# A nanobody against a Planctomycetota four-helix bundle

## The starting interface

The starting design is a nanobody (VHH) modelled against the helical surface of a four-helix bundle protein from Planctomycetota. All structures and changes in binding described here are computed predictions, not measurements.

Target sequence: MPDMTWWETEEMAVYISKTEAALDDWTMSNSQMRLEQNAVNRTAKKINKILSQTTEPEKKVFLVHLAGRIEGLRQHLTERLKRDIPRQGVAPE

Starting nanobody: EVQLVESGGGLVQAGESLRLSCAASGSITRILLSGWYRQPPGKQREGVAAIYDEGFTMYAESVKGRFAISKANAKNTVYLQMNSLRPEDTAVYYCKVYDLSGKYWGQGTQVTVSS

The predicted pose of the binder on its target:
Amino acid sequence: MPDMTWWETEEMAVYISKTEAALDDWTMSNSQMRLEQNAVNRTAKKINKILSQTTEPEKKVFLVHLAGRIEGLRQHLTERLKRDIPRQGVAPE
Amino acid sequence: EVQLVESGGGLVQAGESLRLSCAASGSITRILLSGWYRQPPGKQREGVAAIYDEGFTMYAESVKGRFAISKANAKNTVYLQMNSLRPEDTAVYYCKVYDLSGKYWGQGTQVTVSS
Repeated sequence: MPDMTWWETEEMAVYISKTEAALDDWTMSNSQMRLEQNAVNRTAKKINKILSQTTEPEKKVFLVHLAGRIEGLRQHLTERLKRDIPRQGVAPE
Repeated sequence: EVQLVESGGGLVQAGESLRLSCAASGSITRILLSGWYRQPPGKQREGVAAIYDEGFTMYAESVKGRFAISKANAKNTVYLQMNSLRPEDTAVYYCKVYDLSGKYWGQGTQVTVSS
């Protein structure tokens, strides 16, 4: 029987990929990026919770991979929001 | 819009093999993951196997060692090789593709395994 986390794992992986693409496309406003910080934090907590409950080695490796990507998103959002001159829909200076 | 075409289902005896194929076409942006899901008679749809863009694969415990998922990126096609089939594998099998543009389901193909 697939465990209760099967669909959650898909949802998290899709969220990460869509958010990475949106940041690369420079289509997020500062207010959108602040909202995404909250979602990134919630997703990171969920990954860590599932990882703590997971015993299967292959699933652990995948969840660790997702955890690294979500941390990269957190750092990217933090760096973007620290800058004085971001331009919405335009590449940075 | 993405269209999915499934093939390969059918009626087989226990112990035999089948190979399912699912070809994606249309306005594909970037496929993030593909998978096979099944709905046994009277039960909820459950995950069978998934393959992520990064190459990671996941399997339901009940199919590990018997089923293998693979993909051919140049053809936007995902495959499920089903070996050592059992009557409890009887279900409608659905292909799912998560593209950046959205989530898409195939129409489903019946797999029936008789004893």

Numbering is sequential along each chain, rather than following an antibody scheme. The binder's CDR1 and CDR3 loops lie along the target helix carrying E10, V14 and K18, with binder K96 forming a salt bridge to E10. Framework residues Y37 and W105 rest against the target's W6 and W7 region, while CDR2 reaches target F62 and R69. Each trial mutates the working design, the best binder so far.

## CDR2 and the neighbouring loops

Trial 1 makes Y52K, F56S and L100Q, and predicted affinity is far lower than that of the starting design. Binder Y52 and F56 in CDR2 had packed against target F62, and L100 in CDR3 against target K18 and A21. The variant has no reliable pose, so lost hydrophobic packing is only a plausible explanation.

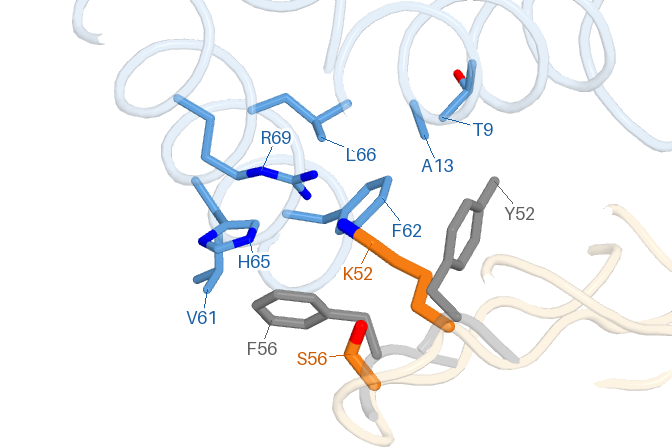
Y52K and F56S laid onto the earlier pose near target F62, H65 and R69, with old side chains gray, new ones orange and target residues blue. Dashes in these pictures mark polar contacts in a single prediction; the description keeps to bonds found in a majority of the models.

In trial 2, Y52D increases predicted affinity. The tyrosine lay against target A13 and F62. The aspartate still touches F62, but adds a hydrogen bond to target H65 and a salt bridge with R69, suggesting that an acid suits this basic patch. Y52D enters the working design.

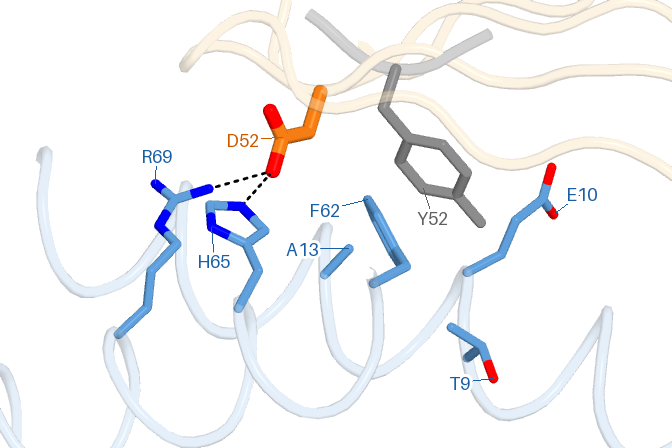
Y52D with target A13, F62, H65 and R69.

Carrying R30K, M58R and S101R, the trial 3 binder forms a stronger predicted interaction than the working design. In CDR2, R58 keeps methionine's packing on target W6 and F62 while hydrogen-bonding to T9 and the W6 backbone. Binder K30 gives up arginine's contact with target A21, and position 101 stays uninvolved. R58 is the likeliest contributor, though it is not tested alone. All three mutations are carried forward.

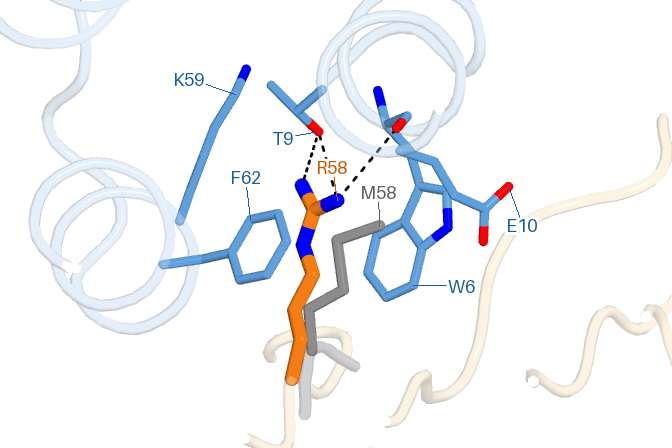
M58R with target W6, T9 and F62.

## CDR1 and the CDR2 turn

For trial 4, with L32Y, A50L and D53W, the predicted call is worse. Binder Y32 extends its packing to target A21, and L50 settles against target W6 and F62. However, W53 loses aspartate's hydrogen bond to target S17 and salt bridge with R69, which the added packing may not repay.

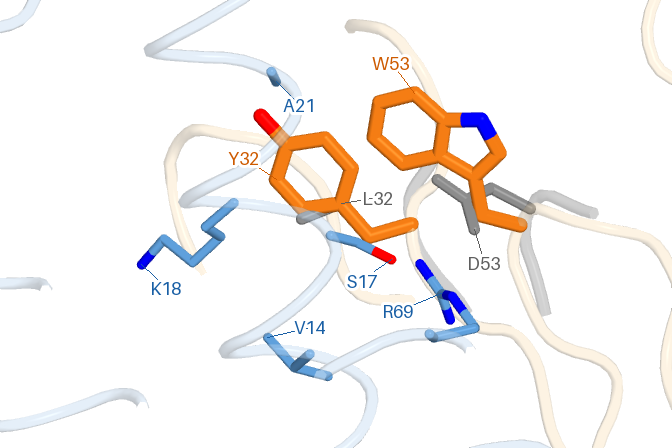
L32Y and D53W with target S17, K18, A21 and R69.

With L33P, A50I, D53T and L100F in trial 5, engagement with the target is predicted to fade sharply. Binder I50 and F100 add packing, but P33 loses leucine's contact with target E10, and F100 lacks the earlier backbone hydrogen bond to target K18. T53 hydrogen-bonds to target S17 and R69, yet cannot form a salt bridge. Proline may also distort CDR1.

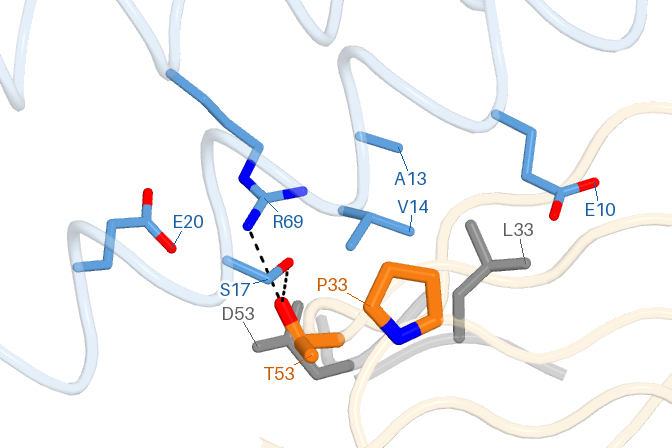
L33P and D53T with target E10, V14, S17 and R69.

Trial 6 combines D52Y, E54K and R58M, and predicted affinity is lower. Two of these restore starting residues, giving up the polar bonds of binder D52 and R58. K54 touches target H65 but loses glutamate's salt bridge with R69. Removing both acids probably makes CDR2 a poorer match for that arginine.

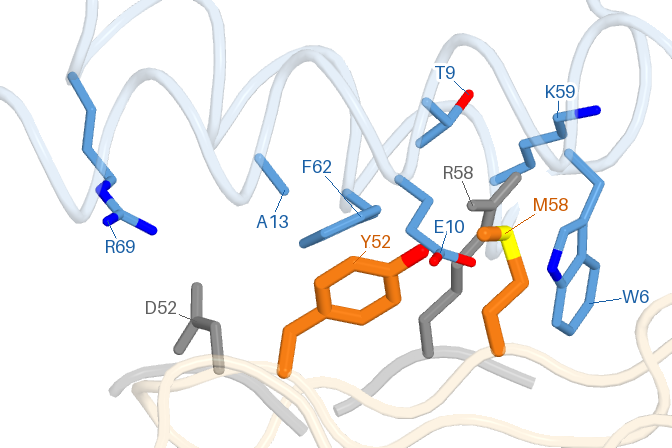
R58M and D52Y with target W6, T9, F62 and R69.

## Around binder position 58

In trial 7, Y59F maintains predicted affinity. Either ring only grazes target W6 and E58, so the hydroxyl appears dispensable. The working design keeps Y59.

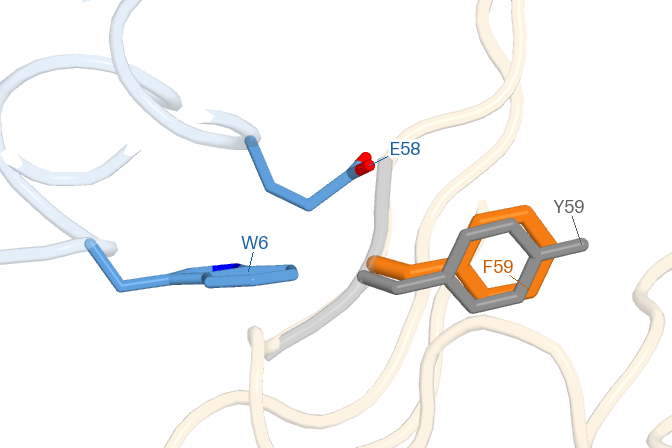
Y59F with target W6 and E58.

Carrying D52S, R58K, Y59F and K96R, the trial 8 binder has a far weaker predicted interaction. The pose shifts, and neither S52 nor R96 holds a steady contact. Binder K58 takes over the salt bridge to target E10, while binder Y37 loses its hold on W6 and E10. Keeping a positive charge at position 96 does not preserve its pairing here.

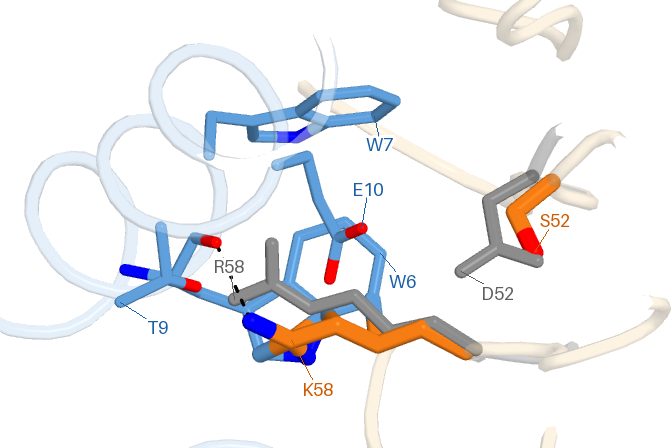
R58K and D52S, with the old binder laid onto the new pose, near target W6, T9 and E10.

For trial 9, with A50S, R58K and Y59Q, the predicted call is worse. Binder K58 reproduces arginine's contacts, and positions 50 and 59 remain peripheral. Elsewhere, binder E61 lets go of target E58, and binder Y98 stops packing on target E11. The contacts at the mutated positions do not explain the drop.

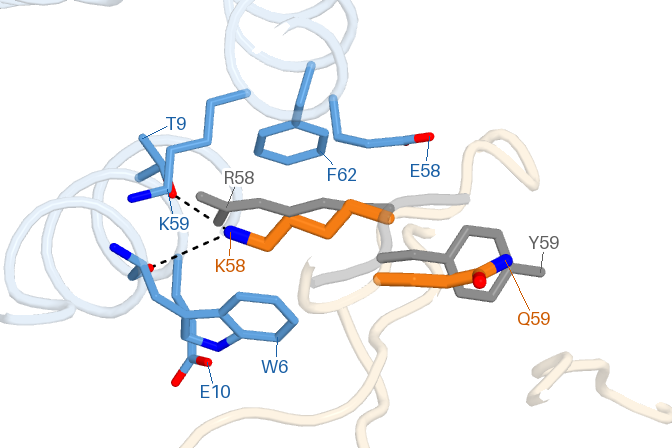
R58K and Y59Q with target W6, T9, E58 and F62.

With L32Y, A50W, R58H and K96L in trial 10, predicted engagement fades sharply. Binder Y32 keeps leucine's contacts, and W50 packs broadly around target W6 and F62 and hydrogen-bonds to T9. But H58 lacks arginine's hydrogen bonds, and L96 cannot pair with target E10. Again, added bulk seems a poor substitute for polar partners.

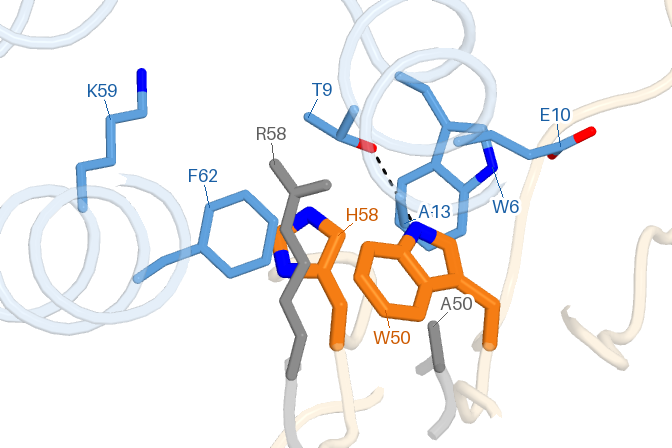
R58H and A50W with target W6, T9, E10 and F62.

Trial 11 makes L33G, D53R, R58P and Y59A, and predicted affinity is far lower. In a shifted pose, binder R53 trades target R69 for salt bridges with E20 and D24. G33 loses leucine's packing, P58 touches only target F62, and A59 stays marginal. The new charge pairs apparently cannot offset these losses.

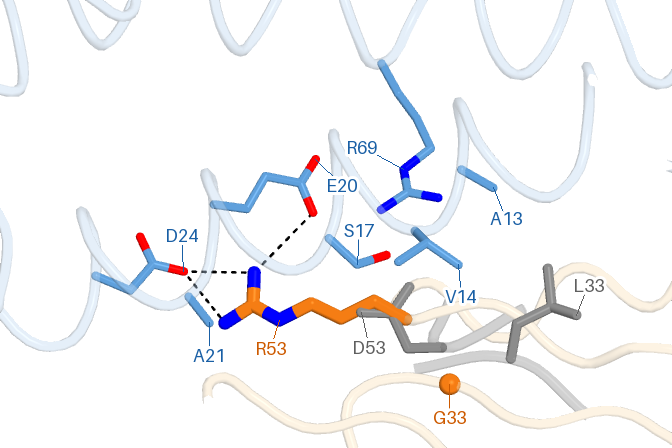
D53R and L33G with target V14, E20, D24 and R69.

## Aromatic and charged positions in the loops

In trial 12, F56L greatly decreases predicted affinity. Leucine still packs on target F62 and H65, although binder E61 loses contact with target E58. Because this mutation stands alone, it isolates the value of F56. A flat aromatic ring probably fits against the target's rings better than a branched chain does.

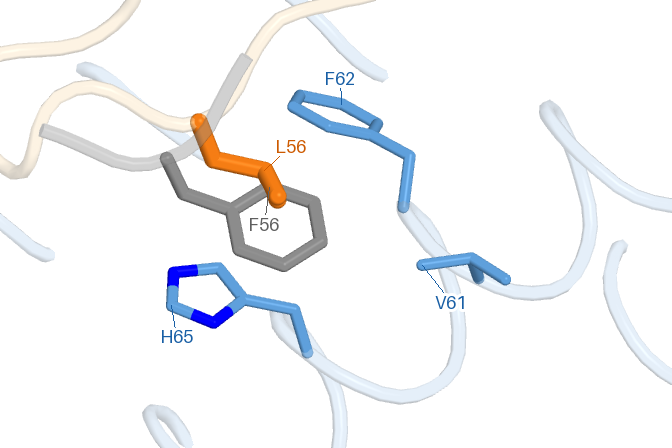
F56L with target V61, F62 and H65.

Carrying L100Y, the trial 13 binder forms a weaker predicted interaction. Tyrosine packs on target K18 and A21, but the backbone hydrogen bond to K18 disappears, as does the bond from binder R58 to the target W6 backbone. The larger ring may nudge the binder out of place.

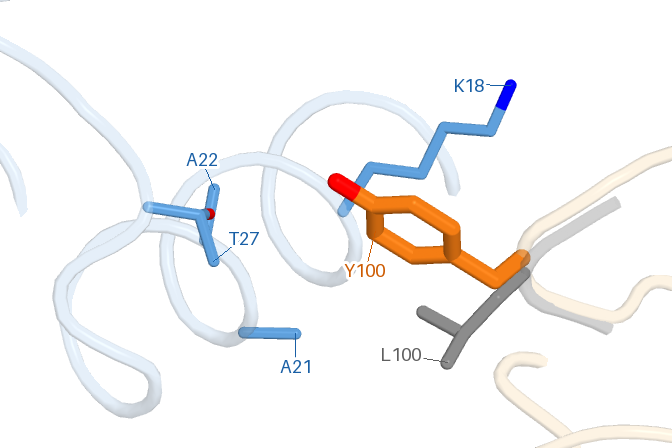
L100Y with target K18 and A21.

For trial 14, with L32N, E54D, F56Y and Y59V, the predicted call is far worse. The changes affect binder residues that met target S17 and K18, R69, and the F62 patch, along with marginal position 59. No dependable pose emerges, so no single mutation can be blamed.

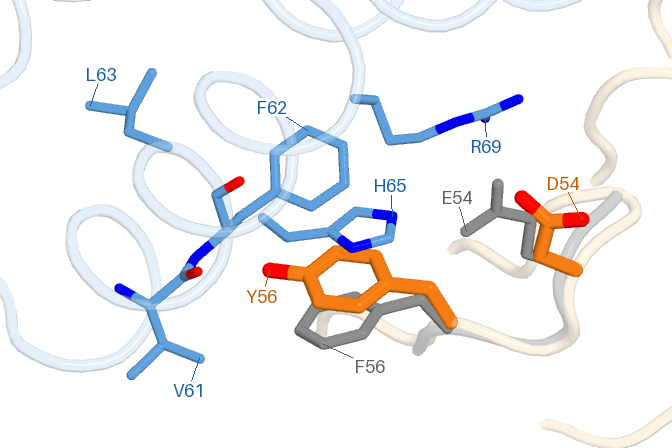
F56Y and E54D laid onto the earlier pose near target F62, H65 and R69.

With L32Q, D52N, R58Y and Y98D in trial 15, predicted engagement fades sharply. The replaced residues spanned the interface, including binder Y98, which packed on and hydrogen-bonded to target E10 and E11. The pose is too uncertain to interpret, though removing the charges at binder positions 52 and 58 could contribute.

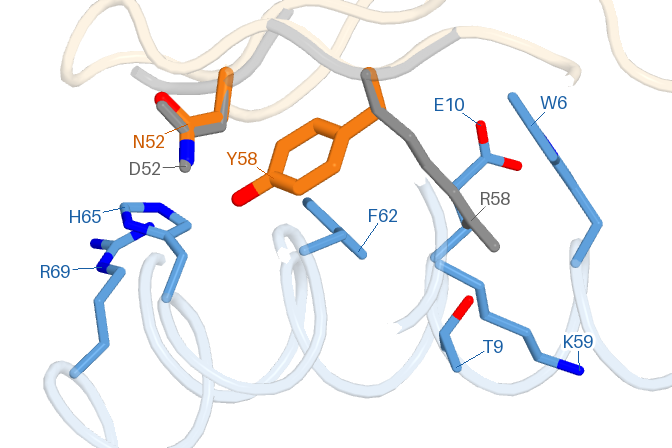
R58Y and D52N laid onto the earlier pose near target W6, T9, H65 and R69.

Trial 16 combines L33M, E54R, F56D and Y59H, and predicted affinity is far lower. Binder M33 preserves packing on target E10 and V14, and H59 stays peripheral. The likelier costs are R54, which now faces the like charge of target R69, and D56, which abandons target F62.

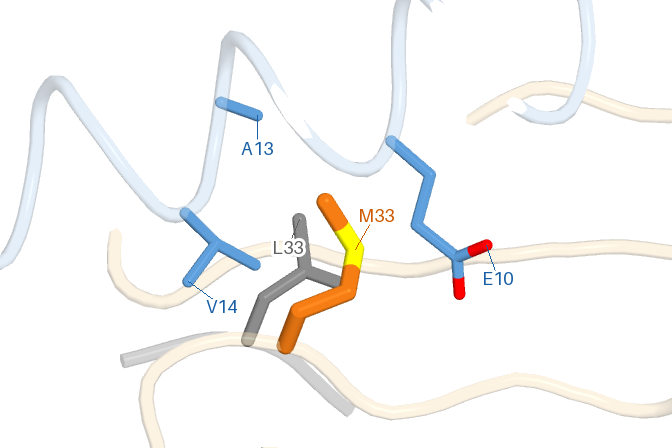
L33M with target E10, A13 and V14.

In trial 17, I28V, D52L, E54D and Y98E increase predicted affinity. Binder L52 exchanges polar bonds for packing on target A13 and F62. D54 keeps the salt bridge to target R69 and picks up the hydrogen bond to H65, perhaps freeing position 52 to be hydrophobic. V28 makes no steady contact. E98 still touches target V14 but loses tyrosine's hydrogen bonds and sits near the like-charged E10, so it may be merely tolerated. All four mutations are kept, with their separate effects unresolved.

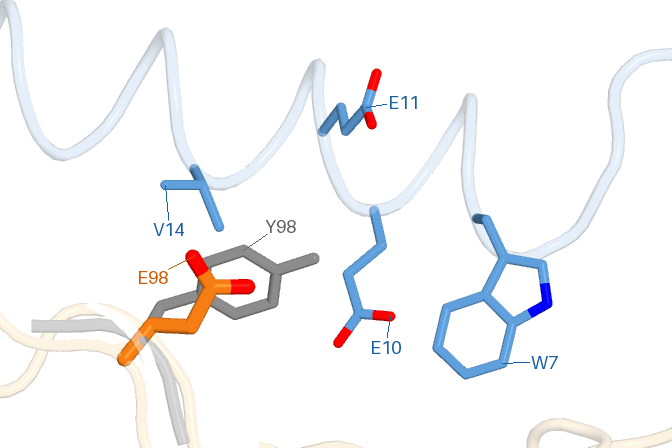
Y98E with target E10, E11 and V14.

## The whole interface

The trial 17 variant is the best overall, with a confidently modelled interface and far better predicted binding than the start. It differs by I28V, R30K, Y52L, E54D, M58R, Y98E and S101R.

Final nanobody: EVQLVESGGGLVQAGESLRLSCAASGSVTKILLSGWYRQPPGKQREGVAAILDDGFTRYAESVKGRFAISKANAKNTVYLQMNSLRPEDTAVYYCKVEDLRGKYWGQGTQVTVSS

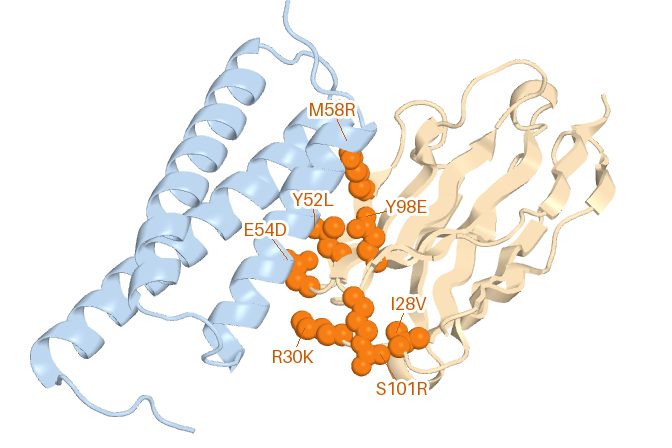
The final complex, with the target pale blue, the binder pale orange and side chains that differ from the start as orange spheres.

The predictions favor an acidic CDR2 turn, with binder D53 and D54 facing target R69 and hydrogen-bonding to S17 and H65. Beside it they favor phenylalanine at binder position 56, against target F62. Position 52 can offer an acid to R69 or, alongside D54, a leucine to A13 and F62.

Along the other helix, the favored designs use binder R58 to pack on target W6 and hydrogen-bond to T9. They retain K96 and Y37 for target E10, W105 for target W7, and leucines at 32 and 33 for the stretch from E10 to K18.

The predictions argue against leucine at binder position 56 and tyrosine at 100. Less certainly, since these changes come in combinations, they disfavor positive charge at 53 or 54, loss of K96, and extra bulk at 50 accompanied by lost polar bonds.